The surface this binder covers is a patch of strand, helix and loop on a putative restriction endonuclease domain-containing protein from Moraxellaceae. The binder, a 65-residue minibinder, reaches it with a loop and its third strand, which pairs backbone to backbone with a target strand. All structures and binding outcomes here are computed, not measured.

Target sequence: MKIANKYHLTEQEYLQGELQSQTKHEFVHGEVFAMVGASAGHNLISGNVFAELRAHLKGKSCRPYINDMKVKIAQNFYYPDVVVDCSQISNDAYFVETPILIVEVLSASTKMYDKTFKLQQYQQIPTLQEYVMIEQETQLVEVLSRLDGWQPHYYEPHESFILQSVGLTLLVADVYDGINMSN

Starting binder: MPLFRIISIEPAPPFGGRKAYEVTIEVTDDDDGDDLYETHTFLFFADDDDDVESIREEIELRFAR

Modelled complex:
Amino acid sequence: MKIANKYHLTEQEYLQGELQSQTKHEFVHGEVFAMVGASAGHNLISGNVFAELRAHLKGKSCRPYINDMKVKIAQNFYYPDVVVDCSQISNDAYFVETPILIVEVLSASTKMYDKTFKLQQYQQIPTLQEYVMIEQETQLVEVLSRLDGWQPHYYEPHESFILQSVGLTLLVADVYDGINMSN
Amino acid sequence: MPLFRIISIEPAPPFGGRKAYEVTIEVTDDDDGDDLYETHTFLFFADDDDDVESIREEIELRFAR
């Protein structure tokens, strides 16, 4: 989307502003976009996935990050809900550049953006092996993998799915553990 | 025919050393009767001379094709 703005920030101006900001912003082609706050359900789903990844990756070189770790793609910065990166980065780092797995929990206001524009952006990352989109309104998990040309695969309650990038099997029910589905 | 409207323009804290306003817009990729819309909130970086009205005009000018 083209935003009508007089000034495009540099990468350094964005990173400095973001360090000082009390709210999160993504950086896209010199423009700064505010993020919507996460609901309790959104947070719990992200946390369920993160907890499984964190336990699974304990003692291994790959590390999962939740909520506040940016992904840099060229000159752009995004905040995925969960990201796994296997490079060694400083504990003081605020972004990763070589993720292997990205997980997004969809909200009604961002669903189209996550399924179209963000997907296109993330697919440009040479290291990325899987992109996972998790519905909040129904119990549905969508997994896209580089190995099969980013073809969508959908998983429903009572099913499990494999995150091949990290060698982890998850039950869809466990992704939604503790979630009271409205409707 | 895309539909767009400005929901709000509010002063924001400086960002990256620049004077900023927080702008919320609503955009429909309307292809004959689609009611779906996206809401976007972004920072608009302003000169000392700018006010809400000048910013609205600038956004409307640039966002219109």
């Amino acid at each position: 989307m083209k935003i009508a703005n007089k000034y495009h920030l540099t990468e350094q101006e964005y990173l400095q502003g973001e360090l000082q900001s009390q709210t999160k912003h993504e950086f896209v082609h010199g423009e700064v976009f505010a993020m919507v706050g996460a609901s309790a359900g959104h947070n719990l789903i992200s946390g369920n996935v993160f907890a499984e990844l964190r336990a699974h990756l304990k003692g291994k070189s790959c590390r999962p990050y939740i909520n506040d770790m940016k992904v840099k793609i060229a000159q752009n910065f995004y905040y995925p809900d969960v990201v796994v990166d296997c490079s060694q980065i400083s504990n003081d780092a605020y972004f990763v550049e070589t993720p292997i797995l990205i997980v997004e929990v969809l909200s009604a206001s961002t669903k189209m953006y996550d399924k179209t524009f963000k997907l296109q952006q993330y697919q440009q990352i040479p290291t990325l092996q899987e992109y996972v989109m998790i519905e909040q309104e129904t119990q549905l998990v969508e997994v896209l993998s580089r190995l099969d040309g980013w073809q969508p695969h959908y998983y429903e309650p009572h099913e499990s799915f494999i995150l091949q990038s990290v060698g982890l099997t998850l039950l869809v029910a466990d992704v939604y553990d503790g979630i009271n589905m409205s409707n | 025919m895309p539909l767009f409207r400005i929901i709000s323009i509010e002063p924001a804290p400086p960002f990256g050393g620049r004077k900023a306003y927080e702008v919320t817009i609503e955009v429909t990729d309307d292809d004959d009767g689609d009611d779906l819309y996206e809401t976007h909130t972004f920072l608009f970086f302003a000169d000392d001379d700018d006010d809400v009205e000048s910013i609205r005009e600038e956004i409307e000018l640039r966002f219109a094709r």

Each mutant is built on the current lead, the best design so far, and compared with it. Edited residues belong to the binder, and the residues they touch belong to the target.

## Mutant 1: loop, strand and helix

How would F15G, F42Y and I59L change the interaction? Loop residue F15 nestles among L9, Y14, G17, E18, S21, H25 and V32. Strand residue F42 touches F33, while helix residue I59 has no steady partner.

They are predicted to weaken it greatly, leaving no reliable pose. Glycine would vacate the space F15 fills, the likeliest cause.

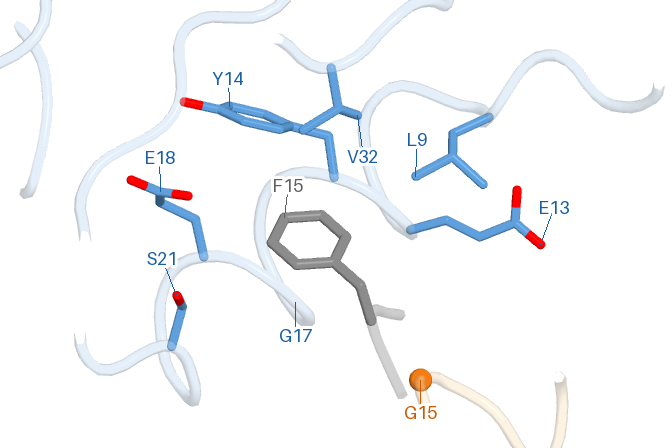
F15G laid onto the earlier pose near L9, Y14 and V32, with the old side chain gray, the new residue orange and the target blue. Dashes in these pictures mark polar contacts in a single prediction; a bond that most other predictions lack is treated as absent in the text.

## Mutant 2: a methyl and a hydroxyl

Is the G16A, F44Y mutant predicted to be the better binder? Loop residue G16 grazes E13 and G17, and strand residue F44 grazes K6.

Yes, it is predicted to be better and becomes the current lead. A16 rests against E13, and Y44 against N5. Alanine may steady the loop, and tyrosine may suit its polar surroundings, but neither edit is tested alone.

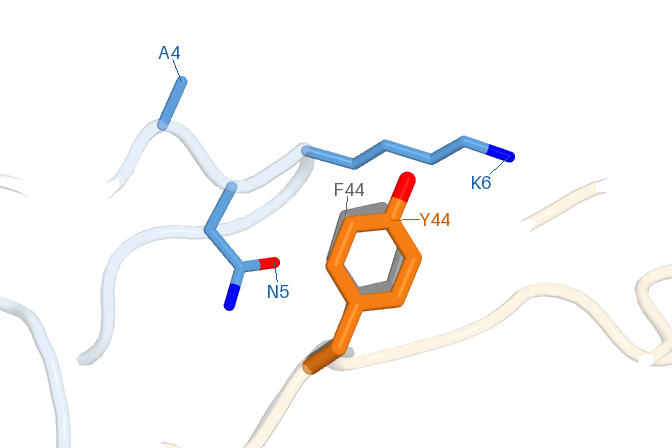
F44Y beside target A4, N5 and K6.

## Mutant 3: two polar substitutions

Might A16N with F42S be expected to bind more poorly? A16 touches E13, and in the current lead F42 touches I3 and F33.

Yes, poorer binding is expected. N16 hydrogen bonds to E13's backbone and touches G17. S42 keeps F33 but loses I3, which binder V23, I25 and Y44 now contact. Serine probably covers this hydrophobic spot too thinly, though N16 may share the blame.

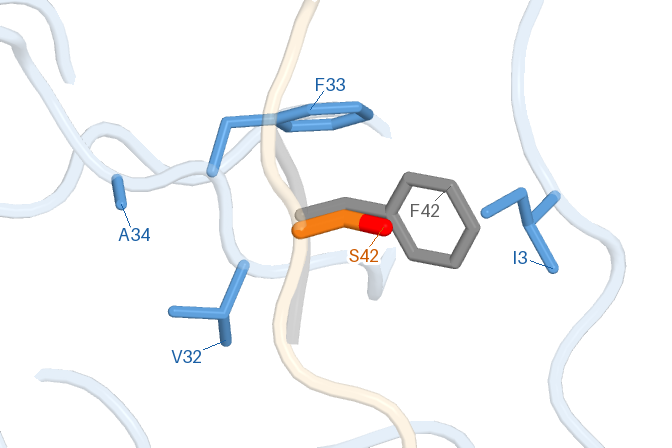
F42S with target I3 and F33.

## Mutant 4: along the third strand

What is the binding consequence of E38D, T41V and F42M? E38 leans on M112, T41 packs and pairs backbones with A34, and F42 covers I3 and F33.

Predicted binding is essentially unaltered, so the current lead stays. V41 preserves the A34 contacts, and M42 retains only F33. D38 touches S109, T110 and M112 and hydrogen bonds to the backbone of K111 through Y113, while binder T39 pairs with S109. These exposed bonds may merely replace bonds to water.

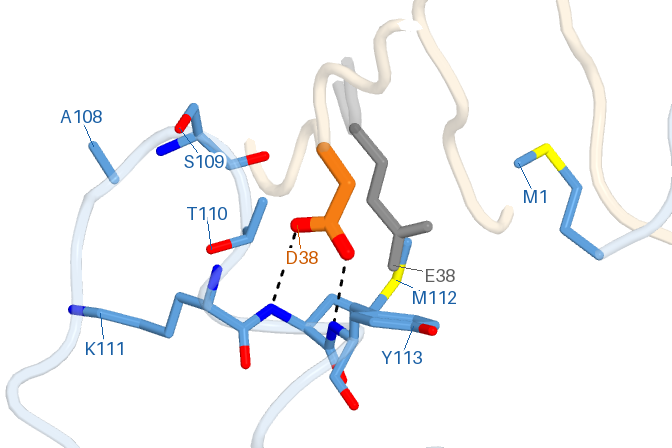
E38D beside target S109 through Y113.

## Mutant 5: positions 36, 38 and 40

Would you keep L36N, E38D and H40F or drop them? Loop residue L36 has no steady partner, E38 touches M112, and H40 touches M1.

Either way, predicted binding hardly shifts, and the current lead stands. N36 finds no partner, D38 and binder T39 repeat their contacts from mutant 4, and F40 adds Y113 to M1. Again, extra contact here brings no evident gain.

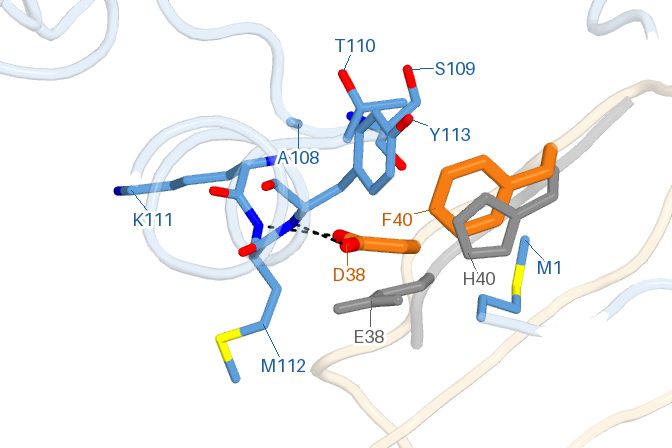
E38D and H40F near target M1, M112 and Y113.

## Mutant 6: arginine and tyrosine

Are L3T, R18F and Y44F expected to increase affinity? L3, in the first strand, has no steady partner. Loop residue R18 lies on L9 and forms a salt bridge with E13, and Y44 touches N5.

No, little change is expected. T3 stays clear, F18 packs against L9 and E13, and F44 meets N5 and K6. Neither the salt bridge nor the tyrosine hydroxyl seems essential.

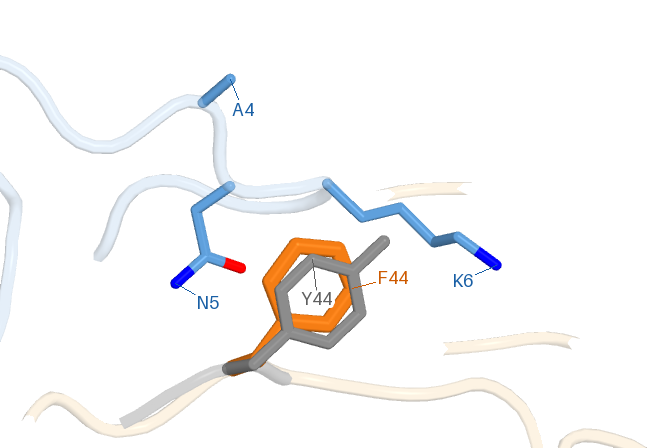
Y44F next to target N5 and K6.

## Mutant 7: lysine and leucine

How would F15K and E38L change the interaction? F15 sits in the pocket lined by L9, Y14, H25 and V32, and E38 touches M112.

The prediction is a much weaker interaction, with no dependable docking. Burying lysine's charge beside L9 and V32 would be costly, although E38L may contribute.

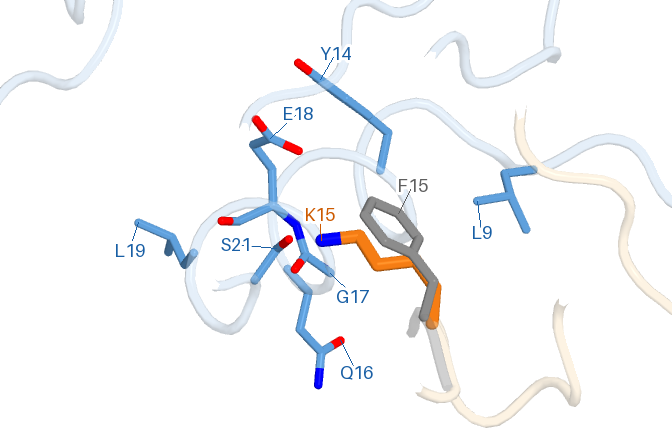
F15K laid onto the earlier pose near target L9, Y14 and E18.

## Mutant 8: strand end and helix

Is the Y44W, F45L, R62A mutant predicted to bind better? Y44 touches N5. F45 packs against Y7, L9 and V32 and hydrogen bonds to N5 through its backbone. Helix residue R62 touches A4 and bonds to N5's backbone.

No, it is predicted to be far worse. W44 spreads over I3, A4 and N5, and binder F63 reaches M1. But L45 loses V32, A62 only skims A4, and both bonds to N5 disappear. Lost packing and lost hydrogen bonds are both plausible causes.

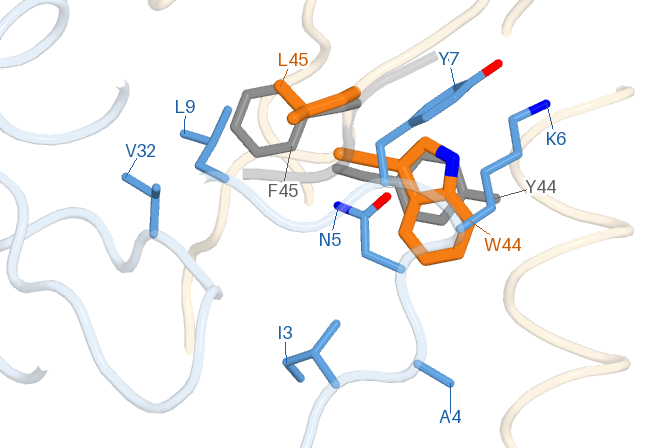
F45L and Y44W with target N5, Y7, L9 and V32.

## Mutant 9: asparagine and methionine

Might F15N with E38M be expected to bind more poorly? These replace the ring in the L9 and V32 pocket and the glutamate beside M112.

Yes, far poorer binding is expected, and no convincing pose emerges. Asparagine is uncharged, but probably too small and polar to stand in for the ring.

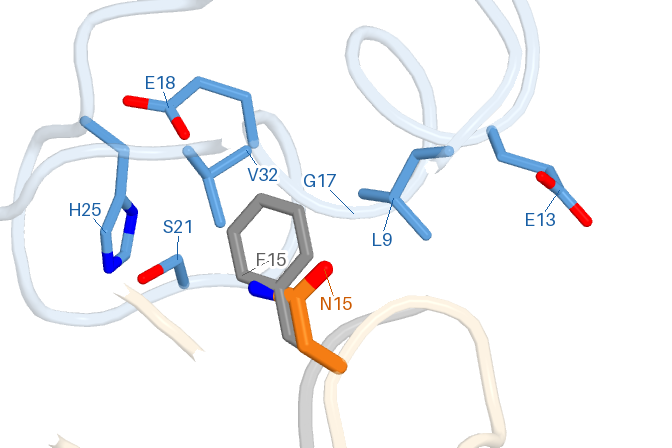
F15N near target L9, H25 and V32.

## Mutant 10: three phenylalanines

What do R18F, H40F and Y44F mean for binding? R18 contacts L9 and E13, H40 contacts M1, and Y44 contacts N5.

Computed binding is about the same. F18 touches Y7, L9 and E13, F40 stays on M1, and F44 meets N5 and K6. Added packing at 18 may simply offset the lost salt bridge.

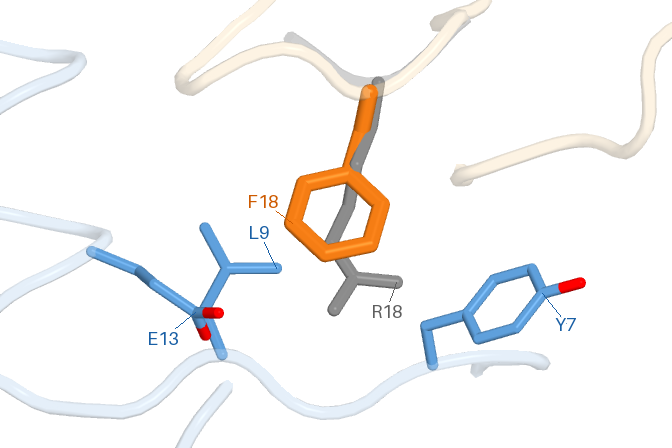
R18F against target Y7, L9 and E13.

## Mutant 11: positions 39, 40 and 55

Would you keep T39I, H40F and I55V? H40 touches M1, while strand residue T39 and helix residue I55 have no steady partners.

It makes little predicted difference, so the current lead remains. I39 pairs backbones with S109, F40 touches M1 and Y113, and V55 stays clear. Binder E38 also packs and bonds with Y113. The contacts don't explain the lack of gain.

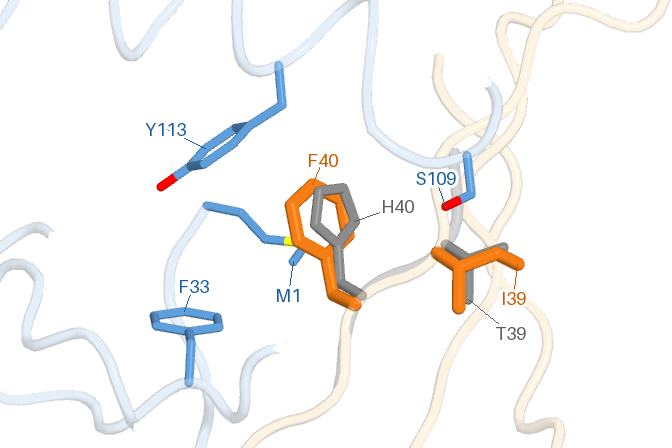
H40F and T39I near target M1, S109 and Y113.

## Mutant 12: the paired residues

Are T41L and L43H expected to increase affinity? T41 pairs with A34. L43 pairs with V32, packs against H25 and V32, and makes a backbone hydrogen bond to N5.

No, a large decrease is expected. Both pairings survive, and binder E38 gains Y113, but H43 loses the packing and the N5 bond, and binder F42 loses I3. Polar histidine likely suits this spot poorly. Leucine at 41 also favors a strand less than threonine or valine does.

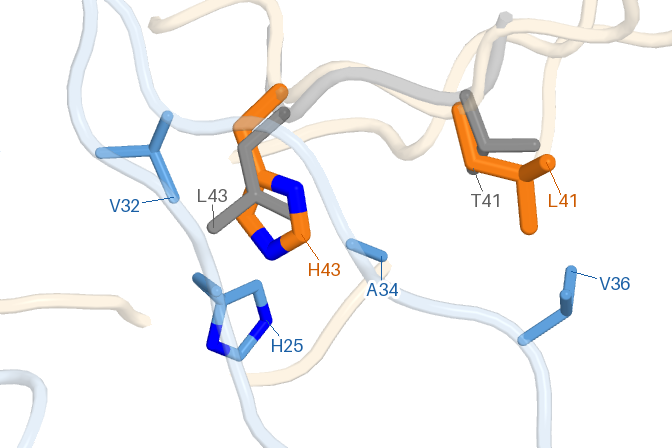
L43H and T41L opposite target H25, V32 and A34.

## Mutant 13: glutamine, histidine and methionine

How would F15Q, A16H and H40M change the interaction? F15 occupies its pocket, A16 touches E13, and H40 touches M1.

They would weaken it sharply in the prediction, which settles on no trustworthy pose. Glutamine puts another polar group where the ring was, a likely but unisolated cause.

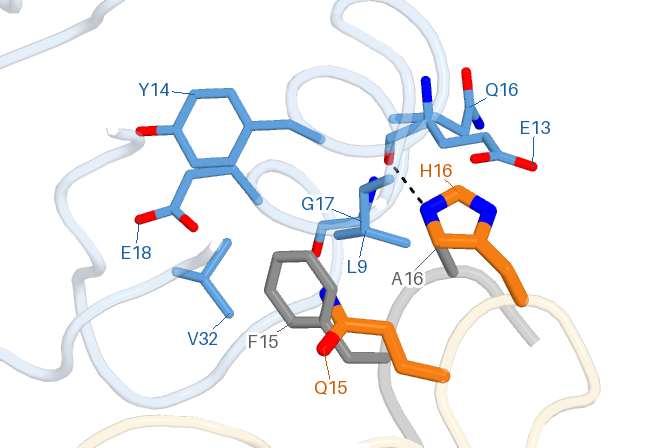
F15Q and A16H near target L9, E13 and Y14.

## Mutant 14: two rings

Is the F15L, F45Y mutant predicted to be the better binder? F15 and F45 both press against L9 and V32, and F45 also touches Y7.

No, it is predicted to be far worse, with no credible pose. Both edits look conservative, yet leucine may underfill the pocket, and tyrosine may bury a hydroxyl without a partner.

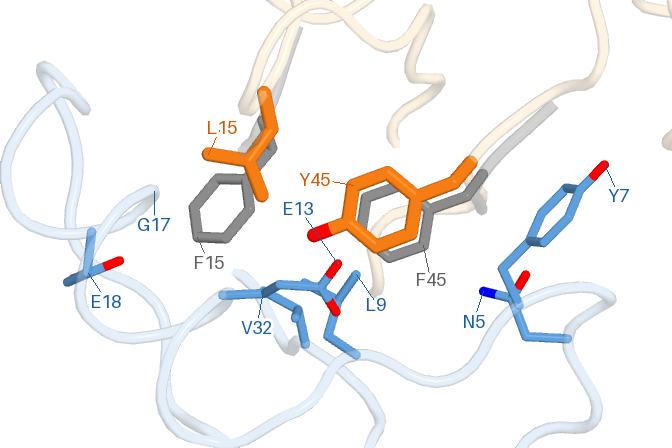
F15L and F45Y laid onto the earlier pose near target Y7, L9 and V32.

## Mutant 15: familiar edits combined

Might R18F, E38D and H40F together be expected to bind more poorly? The old residues touch L9 and E13, M112, and M1, respectively.

No, binding should be similar. F18 adds Y7, D38 touches T110 and M112 and bonds to Y113's backbone, F40 trades M1 for Y113, and binder T39 pairs with S109. These positions appear tolerant of such swaps.

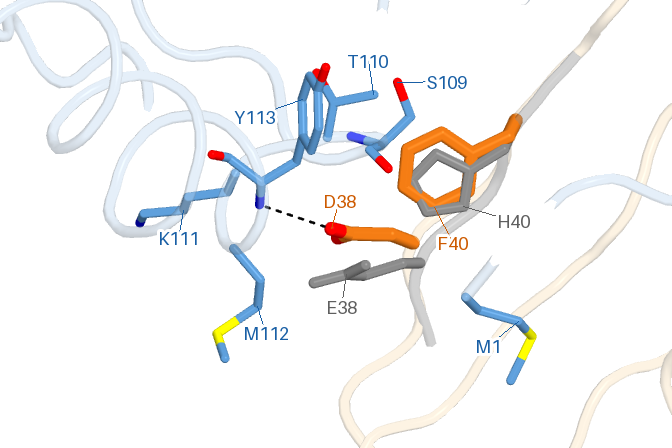
E38D and H40F beside target T110, M112 and Y113.

## Mutant 16: leucine, proline and serine

What is the binding consequence of E38L, F45P and D47S? E38 touches M112, and F45 contacts N5, Y7, L9 and V32. Loop residue D47 forms a salt bridge with K6, and packs and hydrogen bonds with Y7.

Predicted binding is greatly reduced. L38 only brushes S109, P45 loses N5 and V32, and S47 has no steady partner. Elsewhere contacts reshuffle, with binder R62 gaining a salt bridge to E31. Proline lacks both the ring's reach and a backbone NH, which probably compounds the loss of D47.

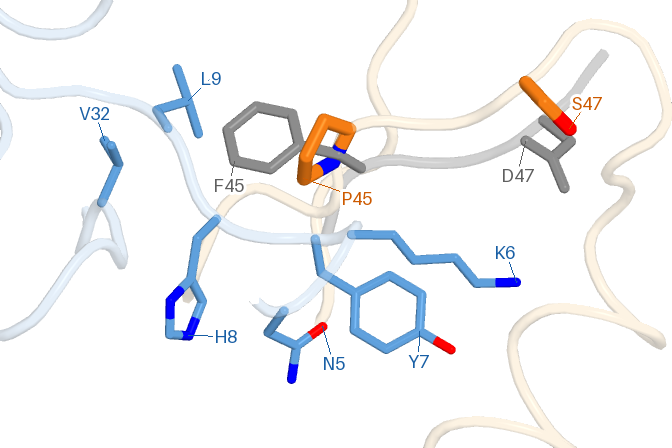
F45P and D47S near target K6, Y7 and V32.

## Mutant 17: three neighbors

Would you keep H40Y, T41I and F42L or drop them? H40 touches M1, T41 pairs with A34, and F42 covers I3 and F33.

Keep them: predicted binding improves, making this the current lead. Y40 moves onto F33, I41 maintains the A34 contacts, and L42 touches Y7, E31 and F33, although binder D47 loses its hydrogen bond to Y7. Better coverage of F33 and a strand-favoring isoleucine may help, but the edits share the credit.

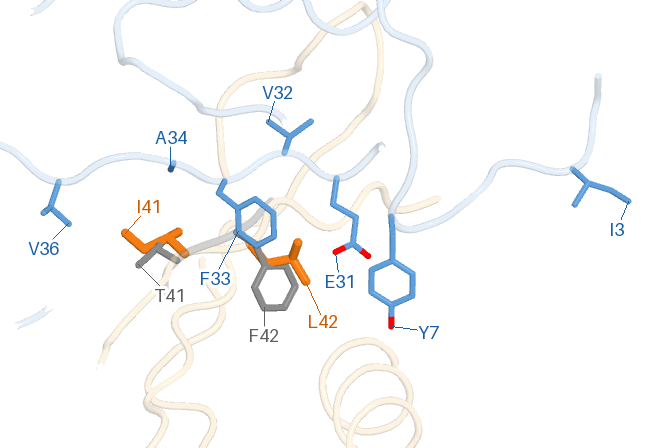
F42L and T41I with target Y7, E31, F33 and A34.

## What this target wants

The best design is mutant 17, which carries G16A, F44Y, H40Y, T41I and F42L. It is predicted to bind far better than the start, with a confidently modelled interface.

Final binder: MPLFRIISIEPAPPFAGRKAYEVTIEVTDDDDGDDLYETYILLYFADDDDDVESIREEIELRFAR

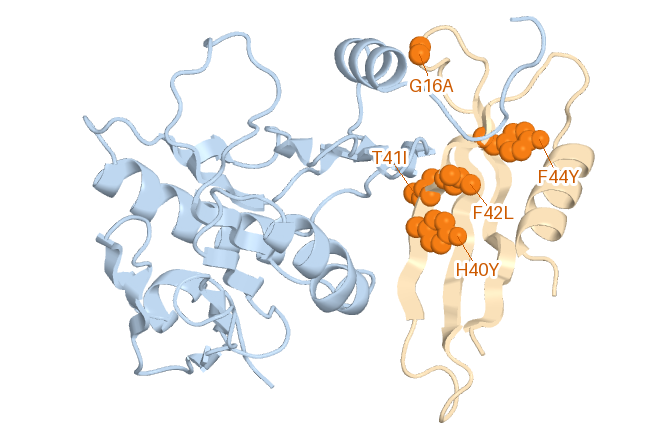
The final complex, with the target pale blue, the binder pale orange and changed side chains as orange spheres.

The predictions favor a hydrophobic core of binder F15, L43 and F45 around target L9, H25 and V32. Every mutant that alters one of these fares far worse, though always alongside other edits. Avoid smaller or more polar replacements there.

They also favor a strand paired with target V32 and A34, with a beta-branched residue at 41 and a sizeable hydrophobic one at 42, not serine. Tyrosine at 40, alanine at 16 and an aromatic ring at 44 complete the preferred set.

At the rim, the final model has binder D47 and D50 forming salt bridges with target K6, and binder R62 with target E31, though their individual worth is untested. Phenylalanine at 18 and extra contacts with target S109 through Y113 bring no clear predicted benefit.